Biochemist: The target is an ASCH domain-containing protein from an unclassified Desulfovibrio, possibly just one domain of it: MILPTISIMQPWPYAIFHLGKDFENRSWRLPPQYDGVPVLIHTGKKVDKPGLMYLNLEAGFTIPSDLPLGGIVGFAVFTIQCGRRRTSDWAAHGLHNWPIVASGELPFHPCKGSLGFFKVSYPHPLPEEVYVNRY

The starting design is an 87-residue minibinder: MKKLKLSDYKSYEELISALDKMSFEELLQAFENVAKNVSDDDPEDAIILLFFLIAALRKRGELSPEELSELKKQIGELYVEWRRKRQ

Co-folded model of the target and the binder:
Amino acid sequence: MILPTISIMQPWPYAIFHLGKDFENRSWRLPPQYDGVPVLIHTGKKVDKPGLMYLNLEAGFTIPSDLPLGGIVGFAVFTIQCGRRRTSDWAAHGLHNWPIVASGELPFHPCKGSLGFFKVSYPHPLPEEVYVNRY
Amino acid sequence: MKKLKLSDYKSYEELISALDKMSFEELLQAFENVAKNVSDDDPEDAIILLFFLIAALRKRGELSPEELSELKKQIGELYVEWRRKRQ
């Protein structure tokens, strides 16, 4: 199935799936066409080392050393802000905060990334959550 | 010492050992110096070094919870700035 996809550097997909990260932070606004739309999460081969240090110091998490790199690792549903308040430690000041209203890990699919949103043909069955989470 | 650079150390263990020899006042001065000059050095390396410095400062047990929170906020602001420039 061909789906919209965005690249997020590890360990941030891990944080989305396992640590309760409920905002994605970007220097640009969520394009309206992706509001409430299931989006595949791609991760590149590079790890955000400052991000690993932040998670270890801030939250005291032990981040696995074998995080998947260089492909599709899951999905998320982002929304344009539906309220005026930020109540999450995951919403970074000075950036646009995209609420994450649904997410989940998917079977790994190696592929190249691109800037912004791009399309990927995902070869595995998708869980019901991808089809029923429309906002 | 003065101008700490992450690249001057062969390993994180060597860096930790060097920081362990510094006084609380020296560590605090090093933190402020690195934080002020992030754009002068590799910003990624500078941010990583700040995390090692705050860990060393915390070890001394001389930071209040409020002082620790302020230092973490400073690192957070620098990290956000660095992330912004990479997008």
């Amino acid at each position: 199935m061909i789906l919209p996809t965005i690249s997020i550097m590890q360990p941030w997909p891990y944080a989305i799936f396992h640590l309760g990260k409920d905002f994605e932070n970007r220097s640009w606004r969520l394009p309206p066409q992706y509001d409430g739309v299931p989006v595949l999460i791609h991760t590149g081969k590079k790890v955000d080392k400052p991000g690993l240090m932040y998670l270890n110091l801030e939250a005291g998490f032990t981040i696995p050393s074998d995080l998947p790199l260089g492909g599709i690792v899951g999905f998320a549903v982002f929304t344009i802000q539906c309220g005026r308040r930020r109540t999450s430690d995951w919403a970074a000041h000075g950036l646009h905060n995209w609420p994450i209203v649904a997410s989940g890990e998917l079977p790994f699919h190696p592929c190249k990334g691109s800037l912004g949103f791009f399309k990927v043909s995902y070869p595995h069955p998708l869980p019901e959550e991808v089809y029923v989470n429309r906002y | 010492m003065k101008k700490l650079k992450l690249s001057d150390y062969k390993s994180y263990e060597e860096l930790i050992s060097a920081l362990d020899k510094m006084s609380f006042e020296e560590l605090l001065q090093a933190f402020e110096n690195v934080a002020k000059n992030v754009s002068d050095d590799d910003p990624e390396d500078a941010i990583i070094l700040l995390f090692f410095l705050i860990a060393a400062l915390r070890k001394r047990g001389e930071l209040s919870p409020e002082e620790l929170s302020e230092l973490k906020k400073q690192i957070g602001e620098l990290y956000v700035e660095w992330r912004r420039k990479r997008q």

How does it sit?

Structural biologist: The prediction finds no reliable placement for it. All the structures and binding outcomes we discuss come from computation, and none from measurement. Each candidate is compared with the parent, the best design so far.

Biochemist: Take Ile47Tyr with Phe51Tyr, in the binder's third helix.

Structural biologist: Neither original residue has a known partner. The candidate is expected to be a weaker binder. Its placement is also uncertain, so contacts cannot explain why.

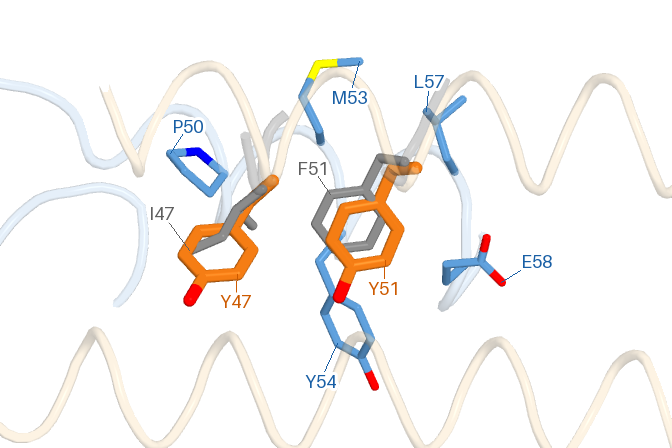
Ile47Tyr and Phe51Tyr with target Pro50, Met53 and Tyr54; old side chains are gray, new ones orange and target residues blue. In every panel, a dashed line is a polar contact in that particular model; the discussion ignores those that don't recur across predictions.

Biochemist: What about Glu44Met with Phe52Tyr, in the same helix?

Structural biologist: Again there are no dependable contacts to start from. Predicted affinity falls, and the binder still has no settled position.

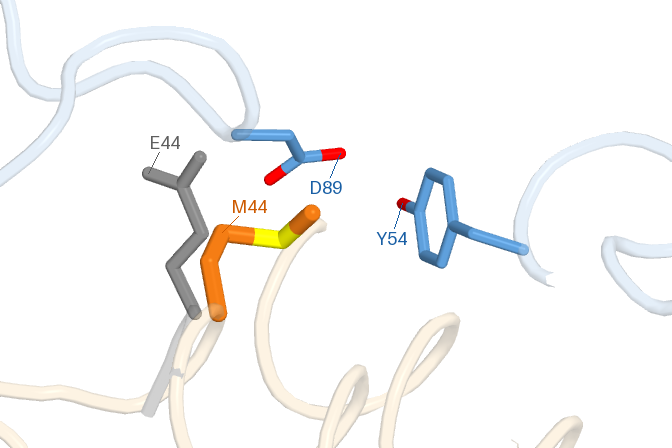
Glu44Met with target Tyr54 and Asp89, the old binder overlaid on the new pose.

Biochemist: And Phe51Met with Gln87Ile, at the binder's tip?

Structural biologist: Both positions lack defined partners. This pair is inferior by the score, with no trustworthy interface to interpret.

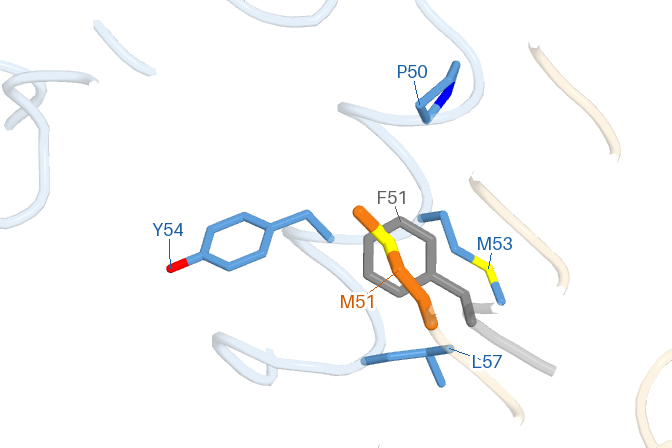
Phe51Met with target Pro50, Met53, Tyr54 and Leu57.

Biochemist: What does Tyr79Phe do in the fourth helix?

Structural biologist: It removes a hydroxyl whose surroundings are unknown, and is predicted to weaken binding. The hydroxyl may matter, but the placement remains too uncertain to say how.

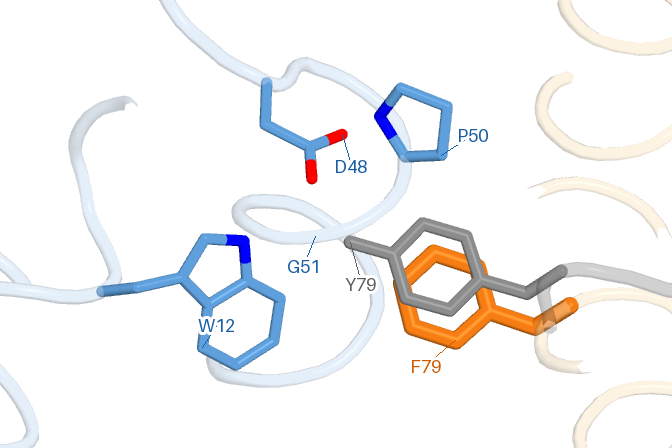
Tyr79Phe with target Trp12, Asp48, Pro50 and Gly51.

Biochemist: How about Ile54Arg in the third helix and Arg86Gln in the fourth?

Structural biologist: Neither has an assigned contact beforehand. Together they are predicted to stabilize the complex, and this becomes the parent. The binder now has a defined position, yet neither new side chain touches the target consistently, so the cause is unclear.

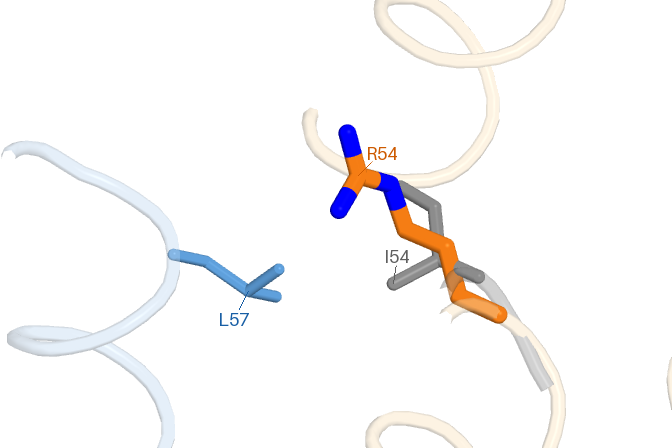
Ile54Arg with target Leu57.

Biochemist: From there, Glu44Asp with Phe51Met?

Structural biologist: Glu44 forms a salt bridge with target Lys46 and rests on target Pro50. Phe51 lies against the target's helical Met53 and Tyr54. Predicted affinity is essentially unchanged, so the parent stays. Methionine keeps both partners, while the shorter aspartate keeps only Pro50, and binder Trp82 loses its contact with that proline. The salt bridge seems dispensable here.

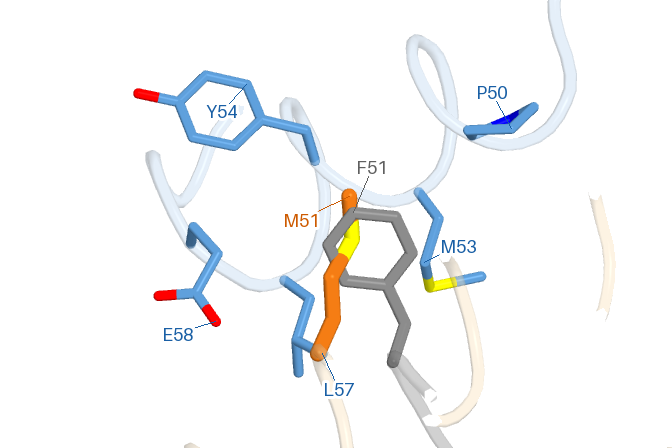
Phe51Met with target Pro50, Met53, Tyr54, Leu57 and Glu58.

Biochemist: And Phe51Tyr alone?

Structural biologist: That adds a hydroxyl to the ring lying on target Met53 and Tyr54. The candidate is expected to be a much stronger binder and becomes the parent. Tyrosine keeps both contacts and reaches target Glu58, probably suiting a greasy patch with a polar edge. Binder Phe52 gains target Leu57 and binder Val80 gains target Gly94, though three other contacts go, including the Glu44 salt bridge. The same edit fared poorly alongside Ile47Tyr in the starting design, so context matters.

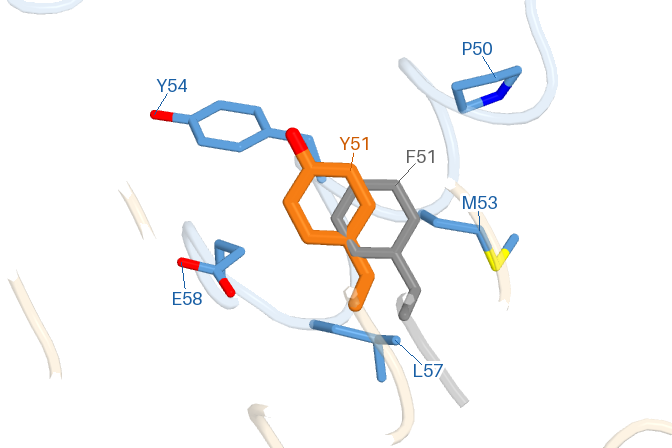
Phe51Tyr with target Pro50, Met53, Tyr54, Leu57 and Glu58.

Biochemist: What happens with Glu44Asp and Tyr79Leu?

Structural biologist: Glu44 touches target Pro50. Tyr79 sits against that proline and target Asp48, hydrogen bonding to the aspartate. Predicted affinity falls sharply, and the binder loses its defined position. Leucine cannot make that bond, and Glu44Asp was tolerated in an earlier pair, so I suspect position 79, without being able to separate the edits.

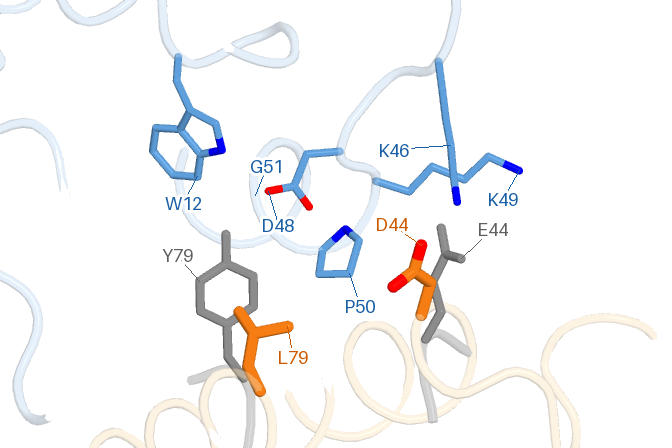
Tyr79Leu and Glu44Asp with target Trp12, Lys46, Asp48 and Pro50.

Biochemist: Next, Glu77Lys with Arg84Lys, both in the fourth helix?

Structural biologist: Glu77 has no lasting partner, while Arg84 hydrogen bonds to the backbone of Gly94 in a target loop. The pair is predicted to strengthen binding and is carried forward. Lys84 leans on target Leu95, and binder Gln86 gains target Met9. Lys77 makes no regular contact. Lysine's carbon chain may fit the loop well, but the charge reversal at 77 could also contribute.

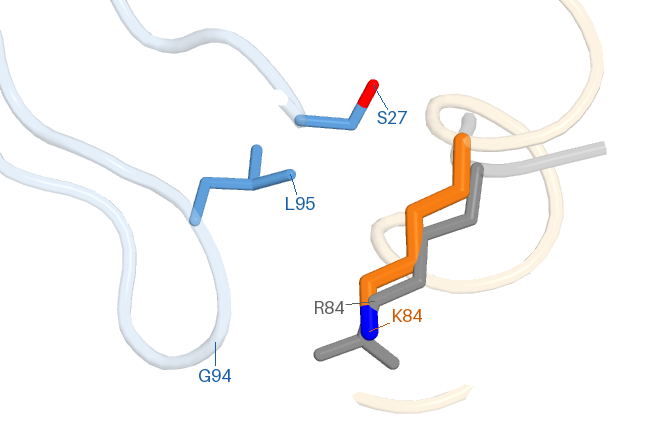
Arg84Lys with target Ser27, Gly94 and Leu95.

Biochemist: Then Arg83Asn with Lys84Thr?

Structural biologist: Arg83 pairs with the charge of target Asp48, and Lys84 rests on target Leu95. These edits are predicted to destabilize the complex. Asn83 only grazes Asp48, and Thr84 scarcely reaches target Ser27 and Leu95. Short polar side chains probably span the gap poorly.

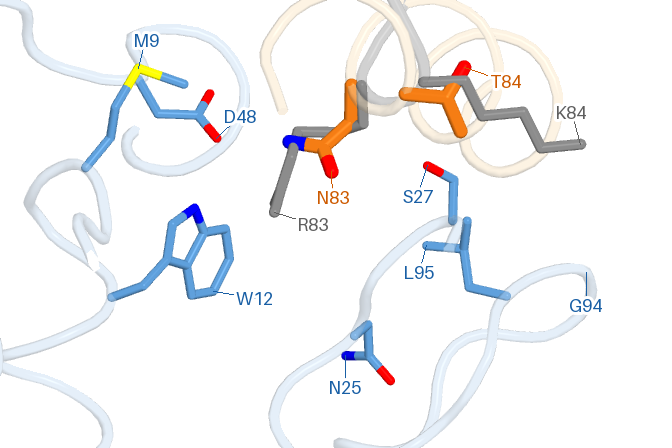
Arg83Asn and Lys84Thr with target Ser27, Asp48, Gly94 and Leu95.

Biochemist: What about Tyr79Asp?

Structural biologist: The tyrosine still hydrogen bonds to target Asp48 and lies against it and Pro50. The candidate is about level by the score, and the parent stays. Aspartate just brushes Pro50. The binder's tail shifts its contacts, meeting target Ser27 but losing Met9 and Asn25, and binder Trp82 leaves target Asp48. The contacts don't explain this tolerance, which shows that the tyrosine is not indispensable.

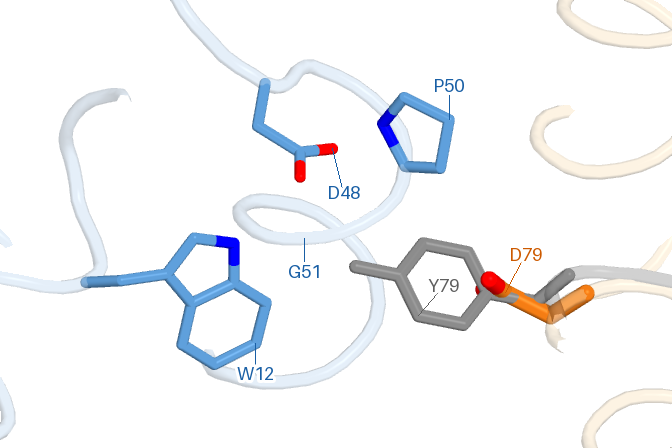
Tyr79Asp with target Trp12, Asp48, Pro50 and Gly51.

Biochemist: And Ile48Val with Arg83Lys?

Structural biologist: Binder Ile48 nestles against target Lys49, Pro50 and Met53, and Arg83 has its salt bridge to target Asp48. Predicted affinity rises, making this the parent. Both replacements keep those partners, while Gln86 loses target Met9. Slightly smaller side chains may fit more easily, but the contacts reveal no clear gain.

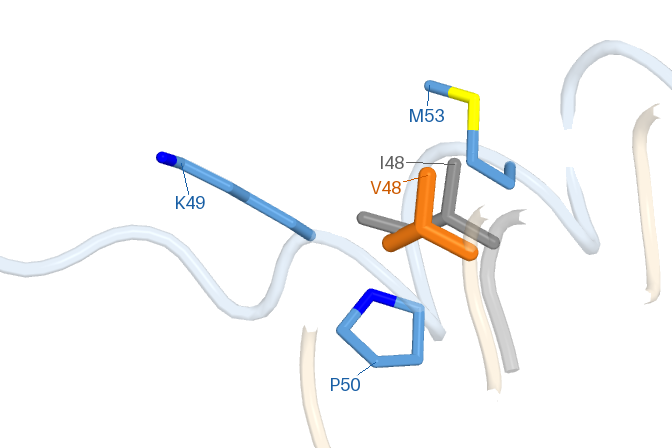
Ile48Val with target Lys49, Pro50 and Met53.

Biochemist: How do Val80Gln and Gln87His fare?

Structural biologist: Val80 covers target Gly94 and Leu95. Gln87 hydrogen bonds to the backbone of target Asn25 and Ser27 and lies along Arg26. The candidate is far inferior by the score. Gln80 hardly meets Leu95, and His87 holds nothing consistently. Binder Tyr79, Trp82 and Lys84 each lose a contact, despite two gains elsewhere. Losing either the nonpolar fit or the amide's bonds could be responsible.

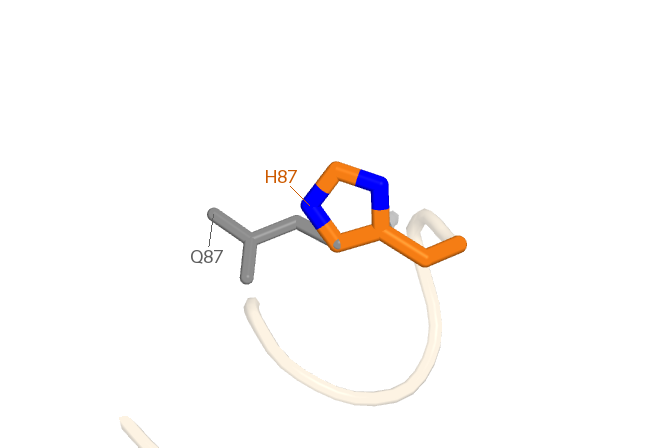
Gln87His, with the old binder overlaid on the new pose and no target residue close enough to draw.

Biochemist: What of Val48Lys with Gln87Arg?

Structural biologist: Val48 sits against target Lys49, Pro50 and Met53, and Gln87 holds the backbone around target Arg26. The pair is predicted to weaken binding greatly, and no reliable placement survives. Each edit would put a positive charge near a positive target residue, so repulsion is plausible.

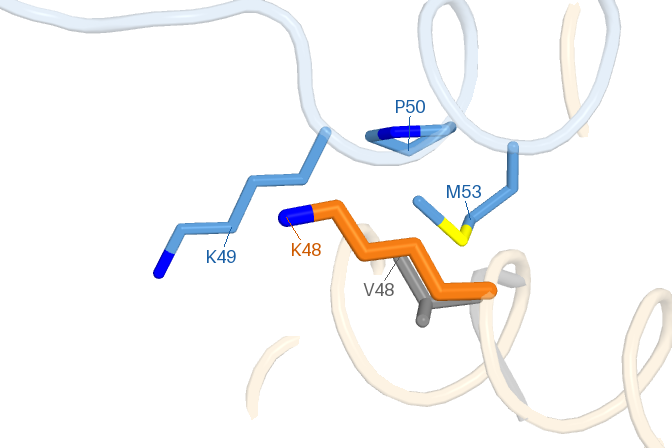
Val48Lys with target Lys49, Pro50 and Met53, the variant overlaid on the earlier design's pose.

Biochemist: And Tyr79Lys with Trp82Leu?

Structural biologist: Both rings press against target Asp48 and Pro50, and Tyr79 hydrogen bonds to target Trp12 and Asp48. The candidate is expected to be a far weaker binder, with its position unresolved. Removing both aromatics may strip too much surface from this patch.

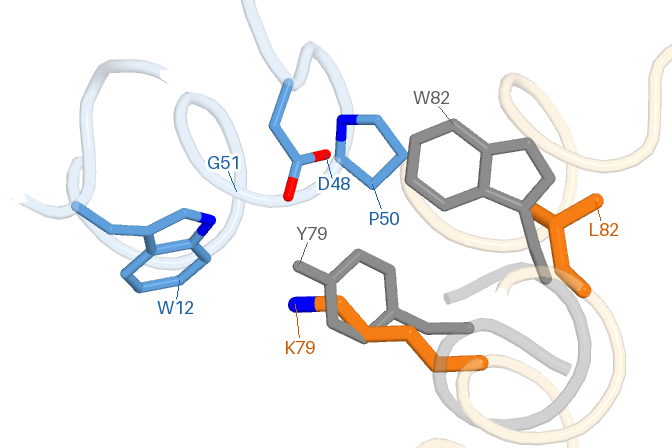
Tyr79Lys and Trp82Leu with target Trp12, Asp48, Pro50 and Gly51.

Biochemist: What does Lys83Leu do?

Structural biologist: It replaces the lysine that forms a salt bridge with target Asp48. The edit is predicted to stabilize the complex and is kept. Leucine only skims target Met9, Asp48 and Leu95, but binder Tyr79 now lies against target Trp12 and Gly51, and Gln86 regains Met9. A nonpolar side chain may let its neighbors settle closer, outweighing the lost charge pair.

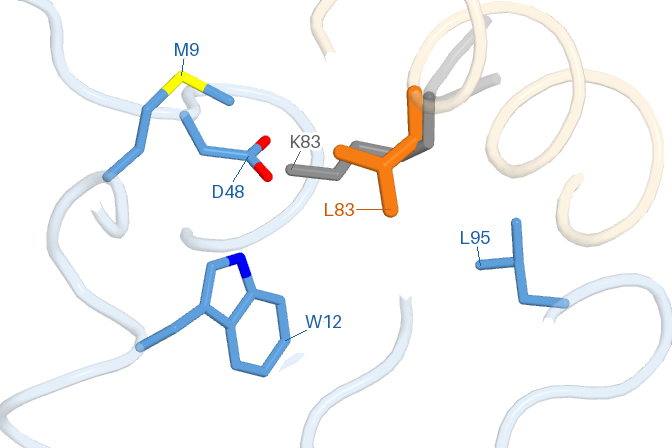
Lys83Leu with target Met9, Trp12, Asp48 and Leu95.

Biochemist: Which design comes out best?

Structural biologist: That last candidate: MKKLKLSDYKSYEELISALDKMSFEELLQAFENVAKNVSDDDPEDAIVLLYFLRAALRKRGELSPEELSELKKQIGKLYVEWLKKQQ

It carries Ile48Val, Phe51Tyr, Ile54Arg, Glu77Lys, Lys83Leu, Arg84Lys and Arg86Gln. It is expected to be a far stronger binder than the start, and its interface is confidently predicted.

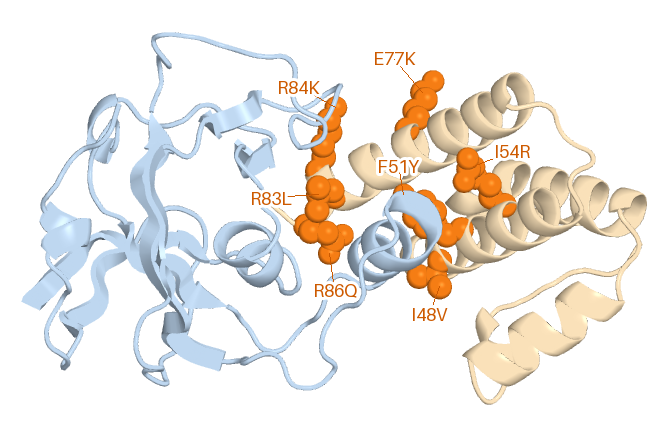
The final complex, with the target pale blue, the binder pale orange and side chains that differ from the start as orange spheres.

Biochemist: So what does this target want from a binder?

Structural biologist: The predictions favor nonpolar cover for the target helix running from Lys49 to Glu58, supplied by binder Tyr12, Ile47, Val48, Tyr51 and Phe52. Tyrosine at 51 has the clearest support from a single edit. At the edges, binder Glu44 and Arg54 end up paired with target Lys46 and Glu58.

In the binder's fourth helix, they favor keeping aromatic surface at 79 and 82 over target Asp48 and Pro50, although aspartate is tolerated at 79. They also favor valine at 80 and a long lysine at 84 against target Gly94 and Leu95, and leucine over lysine at 83. A final glutamine at 87 bonds to the backbone of target Asn25 and Ser27.

They disfavor positive charges at binder positions 48 and 87, short polar residues at 83 and 84, changing Val80 and Gln87 together, and losing both rings at 79 and 82. Those warnings all come from paired edits, so each single position's share remains uncertain.